# Reshaping an antibody Fv against a Vibrio DUF2492 protein

The antibody covers a helical face of its target, a DUF2492 family protein from an unclassified Vibrio, along with neighbouring loops and strands. This surface mixes hydrophobic, polar and charged side chains. Nothing here is measured: both structures and outcomes come from computational prediction.

Target: MAQQIHGHTVLDILSENSLTREELKSYLTEKYGKDVLFHTCQSEGLDFDTLFDFFISKQKVSCVAGKFSSCAANKCAH

Starting Fv: VH: QVQLLESGAVLARPGTSVKISCKASGFTFTKYIYHWVKQRPGQGLEWIGGNFPAFGETMYDPKFQGRVTITADTSTSTVFMELSSLRSEDTAVYYCARNEYGRLGYWGQGTLVTVSS VL: DIQMTQSPSSLSASVGDRVTITCKASQDVGFLLSWYQQKPEKAPKSLIYYTAMLADGVPSRFSGSGSGTDYTLTISSLQPEDFATYYCLQLSFDSSTFGGGTKVEIK

Co-folded model of the target and the binder:
């Protein structure tokens, strides 16, 4: 099963919620299954941890006291 | 167990090149970003550049741009740094480090490069 | 290019003292500001990441704070094992910059 979720879905969740990394990972696992994969404009087949490392490195998310959030304007434009 | 094992010490002449390796084990190589950090004897830490294998992206400090090449080989779980046109100020310990979600949590043991005339 | 100005460059303090080390960035560096401890002949060790989060196994006497351009590492009660050099790091995709370091000597 090659179901992949666009990484913007993660940013959308964080645009409306402030979540720890573990809370976010647990939510995505519950909603999409433990084997969920993600894609971006540049890459595909990403697990959550690799996707999120990319978002951190590109500063698509911010963190206060271990809780992450984002602005929807940080989504990758095609 | 997480390990970053760097290649051995190098003695080099000015004007030549050196290539150091950093072999990762105990984790999935492509899940992380890898950085190279320089430290001259008695001096502070200096960022050289990094590689994100999952995205095929490489980044360099402008100070090293043009003299440094960072590559990764996913088949051997190894990241490399090559520094060309060696000078005496390149004498330093070179560390590789694994970026763990915005922090350098695991470091290699360091590779001493000595550039002598 | 981001410059990180770390101060002081060195200090001497007694066991039990409160020690404060600062880093000033030439521009806003976001939340990816981290602190490292290095002892002689050893690789650096992560202390603080995301400005204020303690790395695993780091004693609670260490704390980090700051935002924008001004960041601080505090050791609330200096211990003999805290003799080391401390570095801040701003980490970004395009480039990363270490501060110049602060050598902490125990009297």
């Amino acid at each position: 099963m090659a179901q992949q979720i666009h990484g913007h879905t993660v940013l959308d969740i964080l645009s409306e919620n402030s979540l720890t990394r573990e809370e976010l990972k647990s939510y995505l696992t519950e909603k999409y299954g433990k084997d969920v994969l993600f894609h971006t404009c540049q890459s595909e087949g990403l697990d959550f941890d690799t996707l999120f490392d990319f978002f951190i490195s590109k500063q698509k998310v911010s963190c206060v006291a271990g809780k992450f959030s984002s602005c929807a304007a940080n989504k990758c434009a095609h | 167990q997480v390990q970053l094992l760097e290649s051995g010490a190098v003695l080099a002449r000015p004007g030549t090149s050196v290539k150091i390796s950093c072999k990762a084990s105990g984790f999935t190589f492509t899940k992380y970003i890898y950085h190279w950090v320089k430290q001259r004897p008695g001096q502070g830490l200096e960022w050289i550049g990094g590689n994100f294998p999952a995205f095929g992206e490489t980044m360099y400090d402008p100070k090293f741009q043009g003299r440094v090449t960072i590559t990764a080989d996913t088949s051997t779980s190894t990241v490399f740094m090559e520094l060309s046109s060696l000078r005496s100020e390149d004498t330093a310990v070179y560390y590789c480090a694994r970026n763990e979600y915005g922090r350098l949590g695991y470091w290699g043991q360091g590779t001493l490069v000595t550039v002598s005339s | 290019d981001i410059q990180m100005t770390q101060s002081p460059s060195s200090l001497s303090a007694s066991v039990g003292d409160r020690v404060t080390i600062t880093c000033k960035a030439s521009q806003d560096v976001g939340f990816l500001l981290s602190w490292y401890q290095q002892k002689p002949e050893k690789a650096p060790k992560s202390l603080i990441y995301y400005t204020a989060m303690l790395a695993d196994g780091v004693p609670s006497r260490f704390s980090g704070s700051g935002s924008g351009t001004d960041y601080t590492l505090t050791i609330s009660s200096l211990q003999p094992e805290d003799f080391a050099t401390y570095y801040c790091l701003q980490l970004s995709f395009d480039s990363s910059t270490f501060g110049g370091g602060t050598k902490v000597e125990i009297k």

Numbering runs sequentially along each chain. Binder residues are labelled VH or VL, and unlabelled residues belong to the target. Each trial is compared with the parent sequence, the best design up to that point.

## Trial 1: CDR-H1 and CDR-L3

Predicted binding after VH p.Lys31Gly and VL p.Phe93Met remains comparable. VH 31 trades a salt bridge with Asp47 for a backbone hydrogen bond to Thr50. VL Met93 still touches Ser57 but lacks the phenylalanine's backbone bond there and its packing on Lys58. Neither original side chain seems essential, and the parent sequence stays.

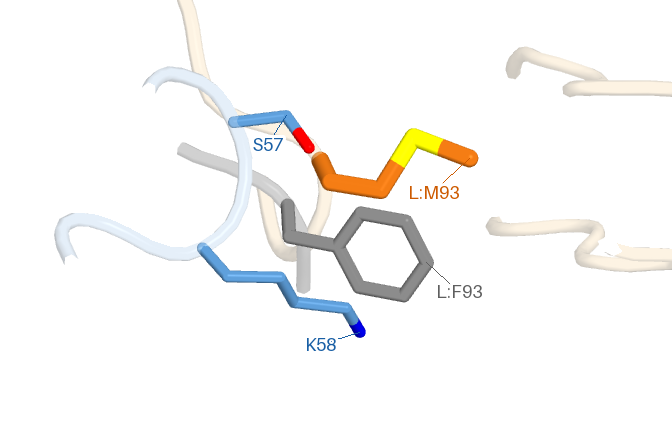
VL p.Phe93Met beside Ser57 and Lys58, with the old side chain gray, the new one orange and target residues blue. Dashes in these pictures mark polar contacts in a single prediction; the text follows the consensus of the predictions, so the two can differ.

## Trial 2: CDR-L1

Incorporating VL p.Val29Arg is expected to reduce affinity. The valine only grazes Gln59, and the variant has no reliable pose, so contacts cannot explain the decline. The replacement is dropped.

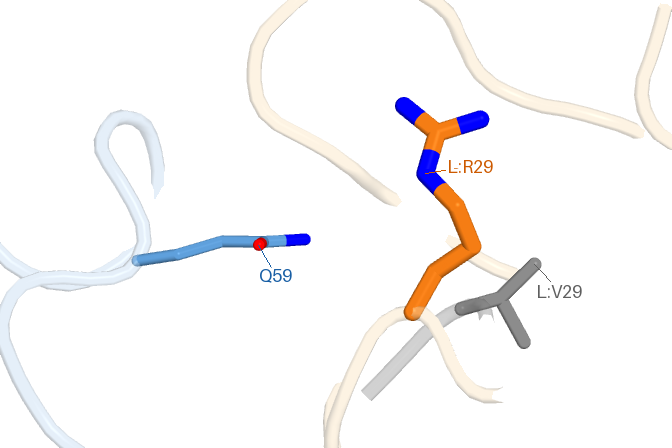
VL p.Val29Arg near Gln59.

## Trial 3: CDR-H1

Should VH p.Thr30Leu be made, modelled recognition continues essentially unaltered. Both side chains merely brush Thr50, suggesting that extra hydrophobic bulk has little to rest against here. Threonine stays.

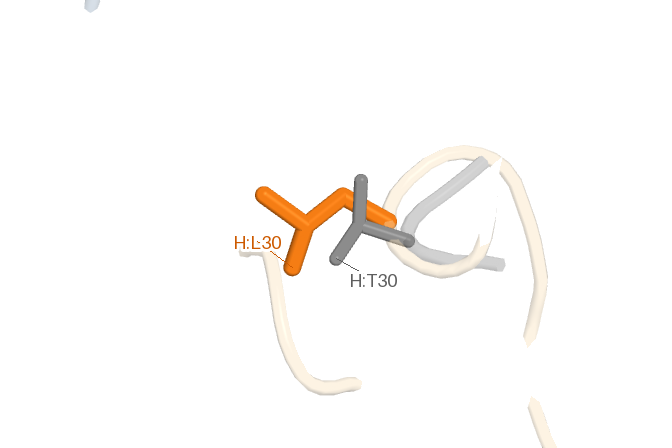
VH p.Thr30Leu, with no target residue close enough to draw.

## Trial 4: CDR-H1 and CDR-H3

Computed binding after VH p.Lys31Arg and VH p.Gly105Ala is about the same. Arginine preserves the positive charge and the Asp47 salt bridge, and adds packing on Thr50, while VH Tyr101 loses contact with Asp53. VH 105 has no steady contact either way. Neither replacement is kept.

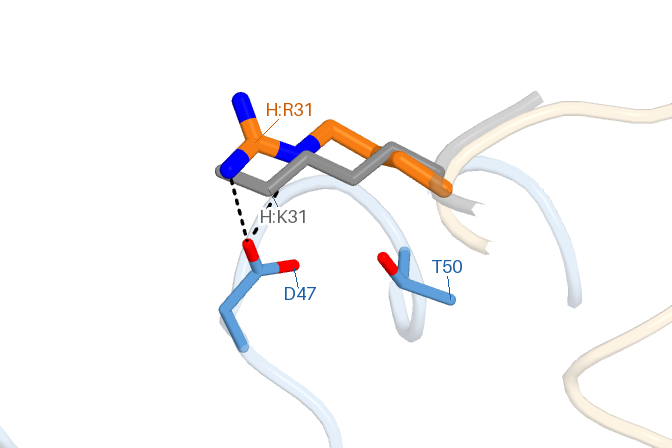
VH p.Lys31Arg with Asp47 and Thr50.

## Trial 5: CDR-H1, CDR-H2 and CDR-L1

Incorporating VH p.Ile33Leu, p.Phe52Ser and p.Ala54Phe with VL p.Phe31Leu is predicted to reduce affinity sharply. In the parent sequence, VH Phe52 lies against Thr50, Asp53 and Phe54, and VL Phe31 against Ser62, Cys63 and Phe68. Removing both rings is a plausible cause, but the variant's pose is uncertain and no replacement is isolated. All are discarded.

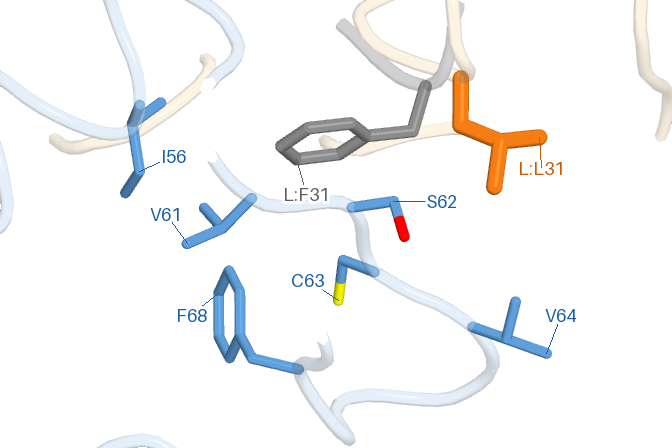
VL p.Phe31Leu, overlaid on the earlier design's pose, near Ile56, Ser62, Cys63 and Phe68.

## Trial 6: CDR-H3, CDR-L2 and CDR-L3

Should VH p.Tyr101Gln and p.Gly105Ala be made with VL p.Thr51Ala and p.Phe93Met, predicted recognition improves. VH Gln101 keeps the tyrosine's packing on Arg21 but gives up Asp49 and Asp53; a flexible amide may suit this charged patch. VL Met93 rests on Ser57, neither alanine makes steady contact, and VH Glu57 gains a hydrogen bond to Gln42. Credit cannot be divided, and all four enter the parent sequence.

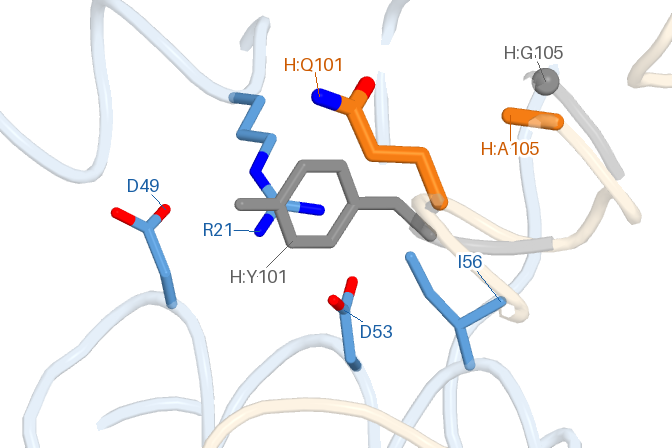
VH p.Tyr101Gln and p.Gly105Ala, with Arg21, Asp49, Asp53 and Ile56.

## Trial 7: CDR-H1

Modelled binding after VH p.Ile33Leu improves. Isoleucine skims Asp53 and Ser57, leucine only Ser57. Elsewhere, VL Met93 gains packing on Lys58 as VL Asp94 loses its salt bridge to that residue. Moving the side chain's branch point may help indirectly, though the contacts offer no clear explanation. Leucine is carried forward.

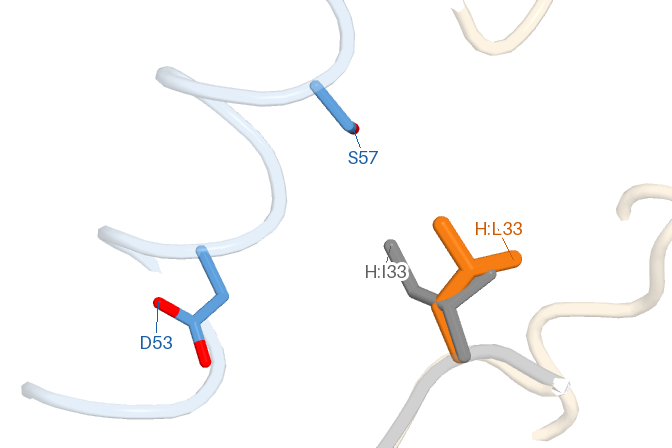
VH p.Ile33Leu near Asp53 and Ser57.

## Trial 8: CDR-H2 and CDR-H3

Incorporating VH p.Phe52Trp, p.Ala54Leu, p.Phe55Val and p.Glu100Tyr is expected to lower affinity greatly. VH Trp52 trades Thr50 for Ser57, and VH Val55 leaves Ser43 and Leu46 for Gln42, although both still meet Phe54. VH Leu54 picks up Leu46, while VH 100 stays marginal. The original phenylalanines may fit this surface better, and the parent sequence stands.

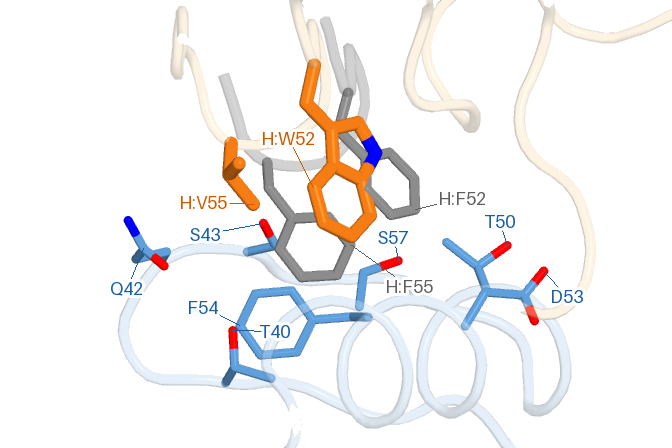
VH p.Phe55Val and p.Phe52Trp around Gln42, Ser43, Thr50, Phe54 and Ser57.

## Trial 9: CDR-H3, CDR-L1 and CDR-L2

Should VH p.Gly102Ser be made with VL p.Phe31Val, p.Leu32Ala and p.Tyr50Ser, computed recognition deteriorates severely. The three original VL side chains all pack on Ile56, and the two rings also cover Cys63 and Phe68. Shrinking them probably strips away hydrophobic contact, although no dependable pose is available to check. None is retained.

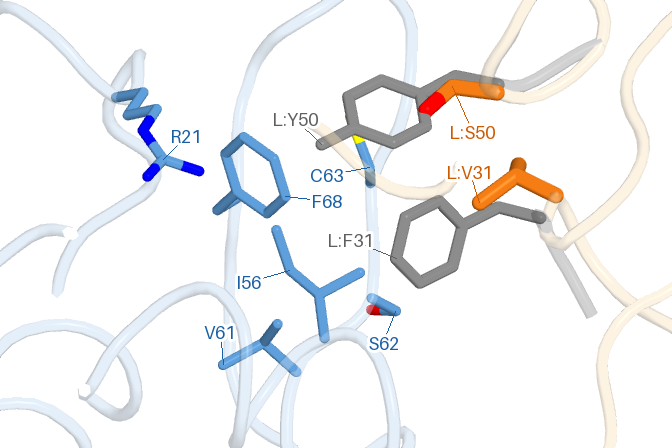
VL p.Phe31Val and p.Tyr50Ser, overlaid on the earlier design's pose, near Ile56, Cys63 and Phe68.

## Trial 10: CDR-H2, CDR-L1 and CDR-L2

Predicted binding after VH p.Phe55Pro with VL p.Leu32Met and p.Tyr50His deteriorates steeply. VH Pro55 keeps Phe54 but loses Ser43 and Leu46, and neighbouring hydrogen bonds to Ser43 and Gln42 disappear. VL Met32 preserves the leucine's contacts, whereas the smaller, more polar VL His50 leaves Ile56 and Cys63 and hardly reaches Phe68. Thinner packing in both chains is a likely cause, and the set is dropped.

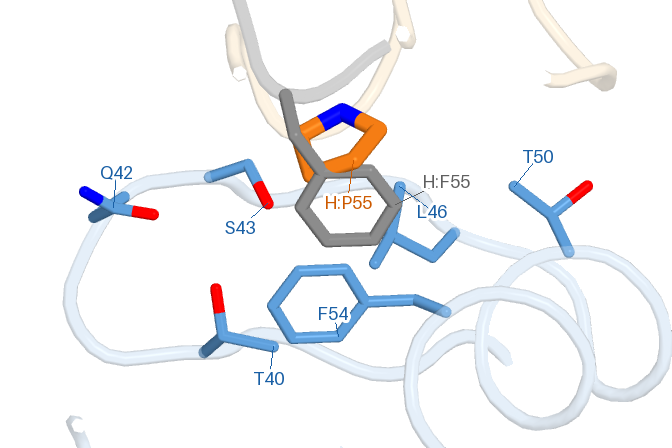
VH p.Phe55Pro near Ser43, Leu46 and Phe54.

## Trial 11: CDR-H2 and CDR-L2

Incorporating VH p.Glu57Pro and VL p.Tyr50Leu is predicted to reduce affinity. Proline cannot reproduce the glutamate's hydrogen bond to Gln42 or salt bridge with Lys58. Leucine holds Cys63 and Phe68 but misses Ile56, and VL Phe31 slips off Phe68. Either replacement could be responsible, and neither is kept.

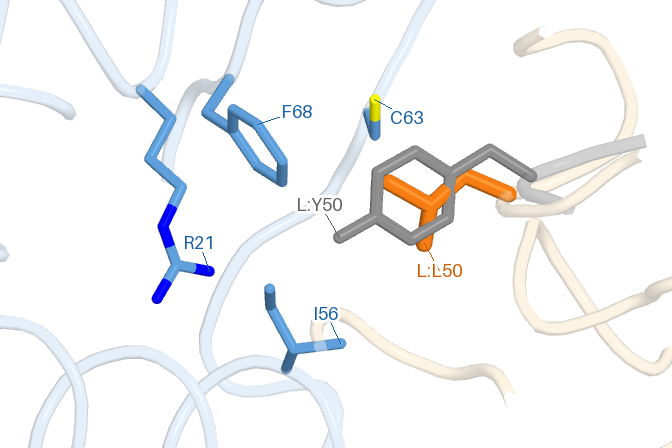
VL p.Tyr50Leu near Ile56, Cys63 and Phe68.

## Trial 12: CDR-L3

Should VL p.Ser92Thr be made, modelled recognition remains much the same. Serine grazes Ser57, whereas threonine, larger by a methyl group, packs on Gln59, and the VL Asp94 salt bridge with Lys58 returns. Added contacts need not yield a gain, and serine stays.

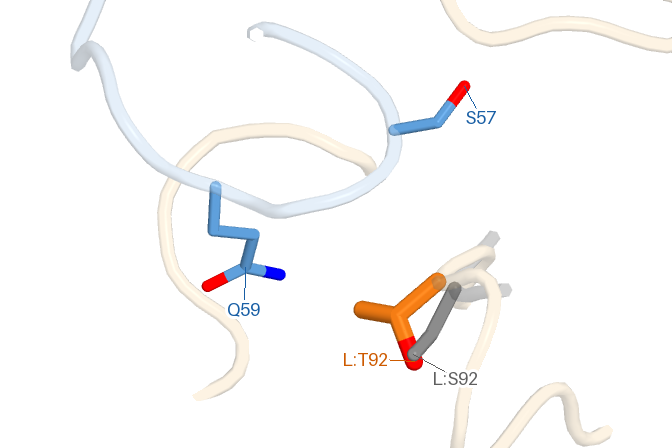
VL p.Ser92Thr with Ser57 and Gln59.

## Trial 13: CDR-H3, CDR-L2 and CDR-L3

Computed binding after VH p.Asn99Asp with VL p.Ala52Asp and p.Ser92Thr improves. VL Thr92 again meets Gln59, while VL Leu32 loses that contact and VH Phe52 regains Asp53. Threonine alone made little difference, so one or both aspartates probably contribute, though neither steadily touches the target. All three join the parent sequence.

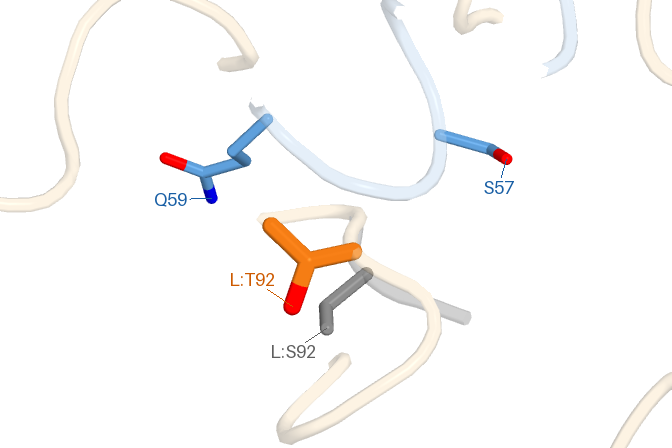
VL p.Ser92Thr beside Ser57 and Gln59.

## Trial 14: CDR-H2 and CDR-L1

Incorporating VH p.Glu57Asp and VL p.Val29Arg is expected to boost affinity. The shorter VH Asp57 gives up Gln42 and Phe54 but keeps the Lys58 salt bridge. VL Arg29 and VL Met93 gain backbone hydrogen bonds to Gln59, and VH Phe55 reaches Thr50, perhaps outweighing VH Asp99's new proximity to the like-charged Asp53. Arginine alone fared worse in trial 2, so its effect may depend on the surrounding sequence. Both replacements are adopted.

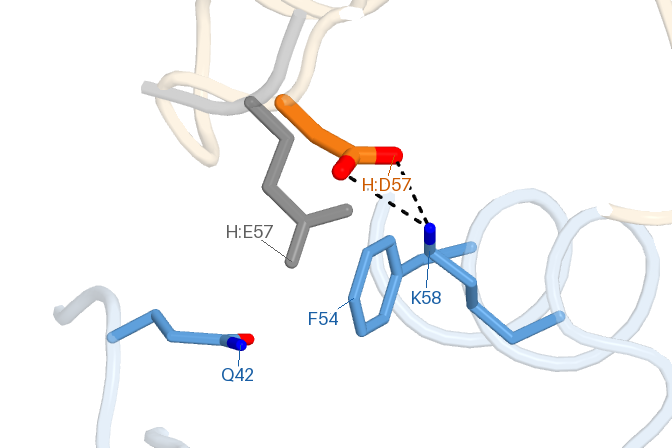
VH p.Glu57Asp with Gln42, Phe54 and Lys58.

## Trial 15: CDR-H2 and CDR-H3

Should VH p.Phe52His and p.Gln101His be made, predicted recognition deteriorates markedly. VH His101 hydrogen-bonds to Arg21 and Asp53, residues the glutamine already contacts. VH His52, however, only brushes Thr50 and Phe54, and VH Lys31 and VH Phe55 lose their Thr50 contacts. Hydrogen bonding apparently fails to offset the lost packing, and both are discarded.

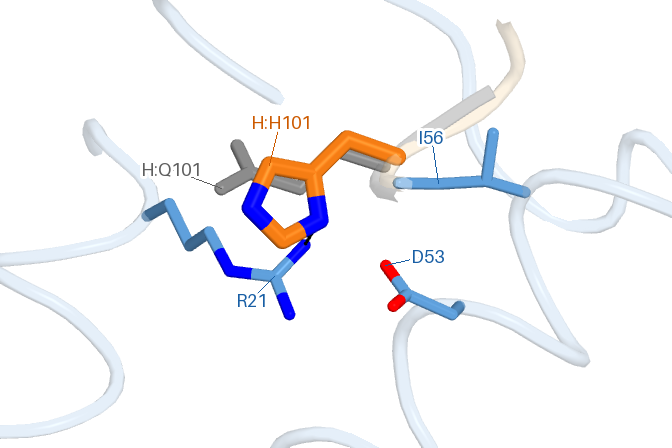
VH p.Gln101His with Arg21, Asp53 and Ile56.

## Trial 16: CDR-L1 and CDR-L3

Modelled binding after VL p.Gly30Glu, p.Thr92Lys and p.Met93Arg deteriorates greatly. VL Arg93 puts positive charge beside Lys58, and VL Lys92 scarcely reaches Gln59. VL Glu30 gains a backbone bond to Gln59 and packing on Ser62, but VL Arg29 and VL 93 lose their Gln59 bonds, and VL Phe31 leaves Ser62 and Cys63. Repulsion and disturbed packing may both matter, and the parent sequence stays.

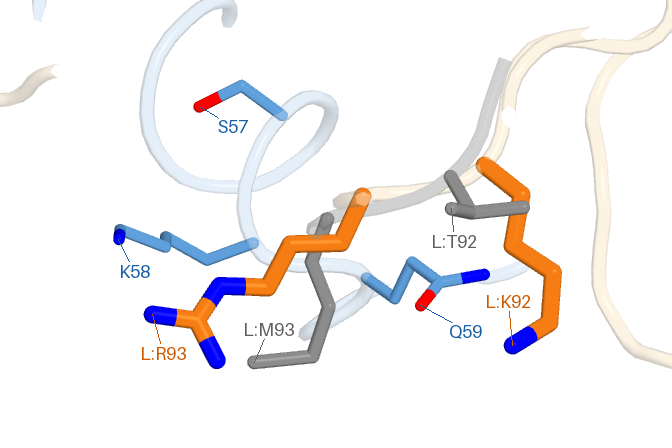
VL p.Met93Arg and p.Thr92Lys near Ser57, Lys58 and Gln59.

## What this target wants from a binder

The best design comes from trial 14, with a confidently modelled interface and a large predicted improvement over the start. It carries VH p.Ile33Leu, p.Glu57Asp, p.Asn99Asp, p.Tyr101Gln and p.Gly105Ala, with VL p.Val29Arg, p.Thr51Ala, p.Ala52Asp, p.Ser92Thr and p.Phe93Met.

Final Fv: VH: QVQLLESGAVLARPGTSVKISCKASGFTFTKYLYHWVKQRPGQGLEWIGGNFPAFGDTMYDPKFQGRVTITADTSTSTVFMELSSLRSEDTAVYYCARDEQGRLAYWGQGTLVTVSS VL: DIQMTQSPSSLSASVGDRVTITCKASQDRGFLLSWYQQKPEKAPKSLIYYADMLADGVPSRFSGSGSGTDYTLTISSLQPEDFATYYCLQLTMDSSTFGGGTKVEIK

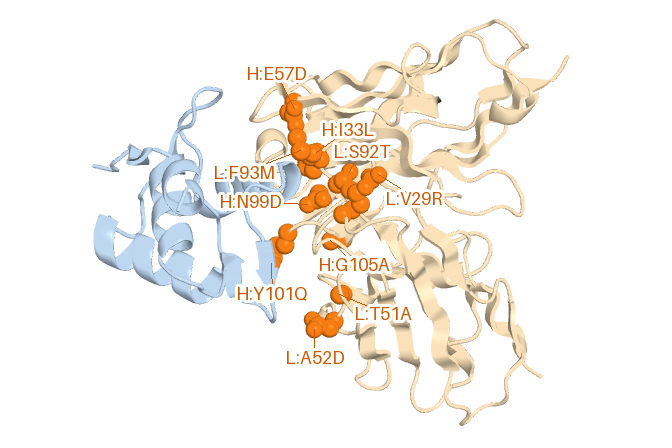
The final complex, with the target pale blue, the binder pale orange and side chains that differ from the start as orange spheres.

The predictions favor two aromatic clusters: VH Phe52 and VH Phe55 around Thr50 and Phe54, and VL Phe31 and VL Tyr50 over Cys63 and Phe68, with VL Leu32 on Ile56. Every variant altering one of these rings fares worse, though always alongside other replacements.

Around this core, the favored design has an acid at VH 57 facing Lys58, glutamine at VH 101 by Arg21 and Asp53, uncharged methionine at VL 93, and backbone bonds to Ser43 and Gln59. VH Lys31 pairs with Asp47 but appears replaceable. Leucine is preferred to isoleucine at VH 33, despite little direct contact.

The predictions argue against shrinking the aromatic side chains or making them more polar, putting proline at VH 55 or VH 57, and adding positive charge beside Lys58.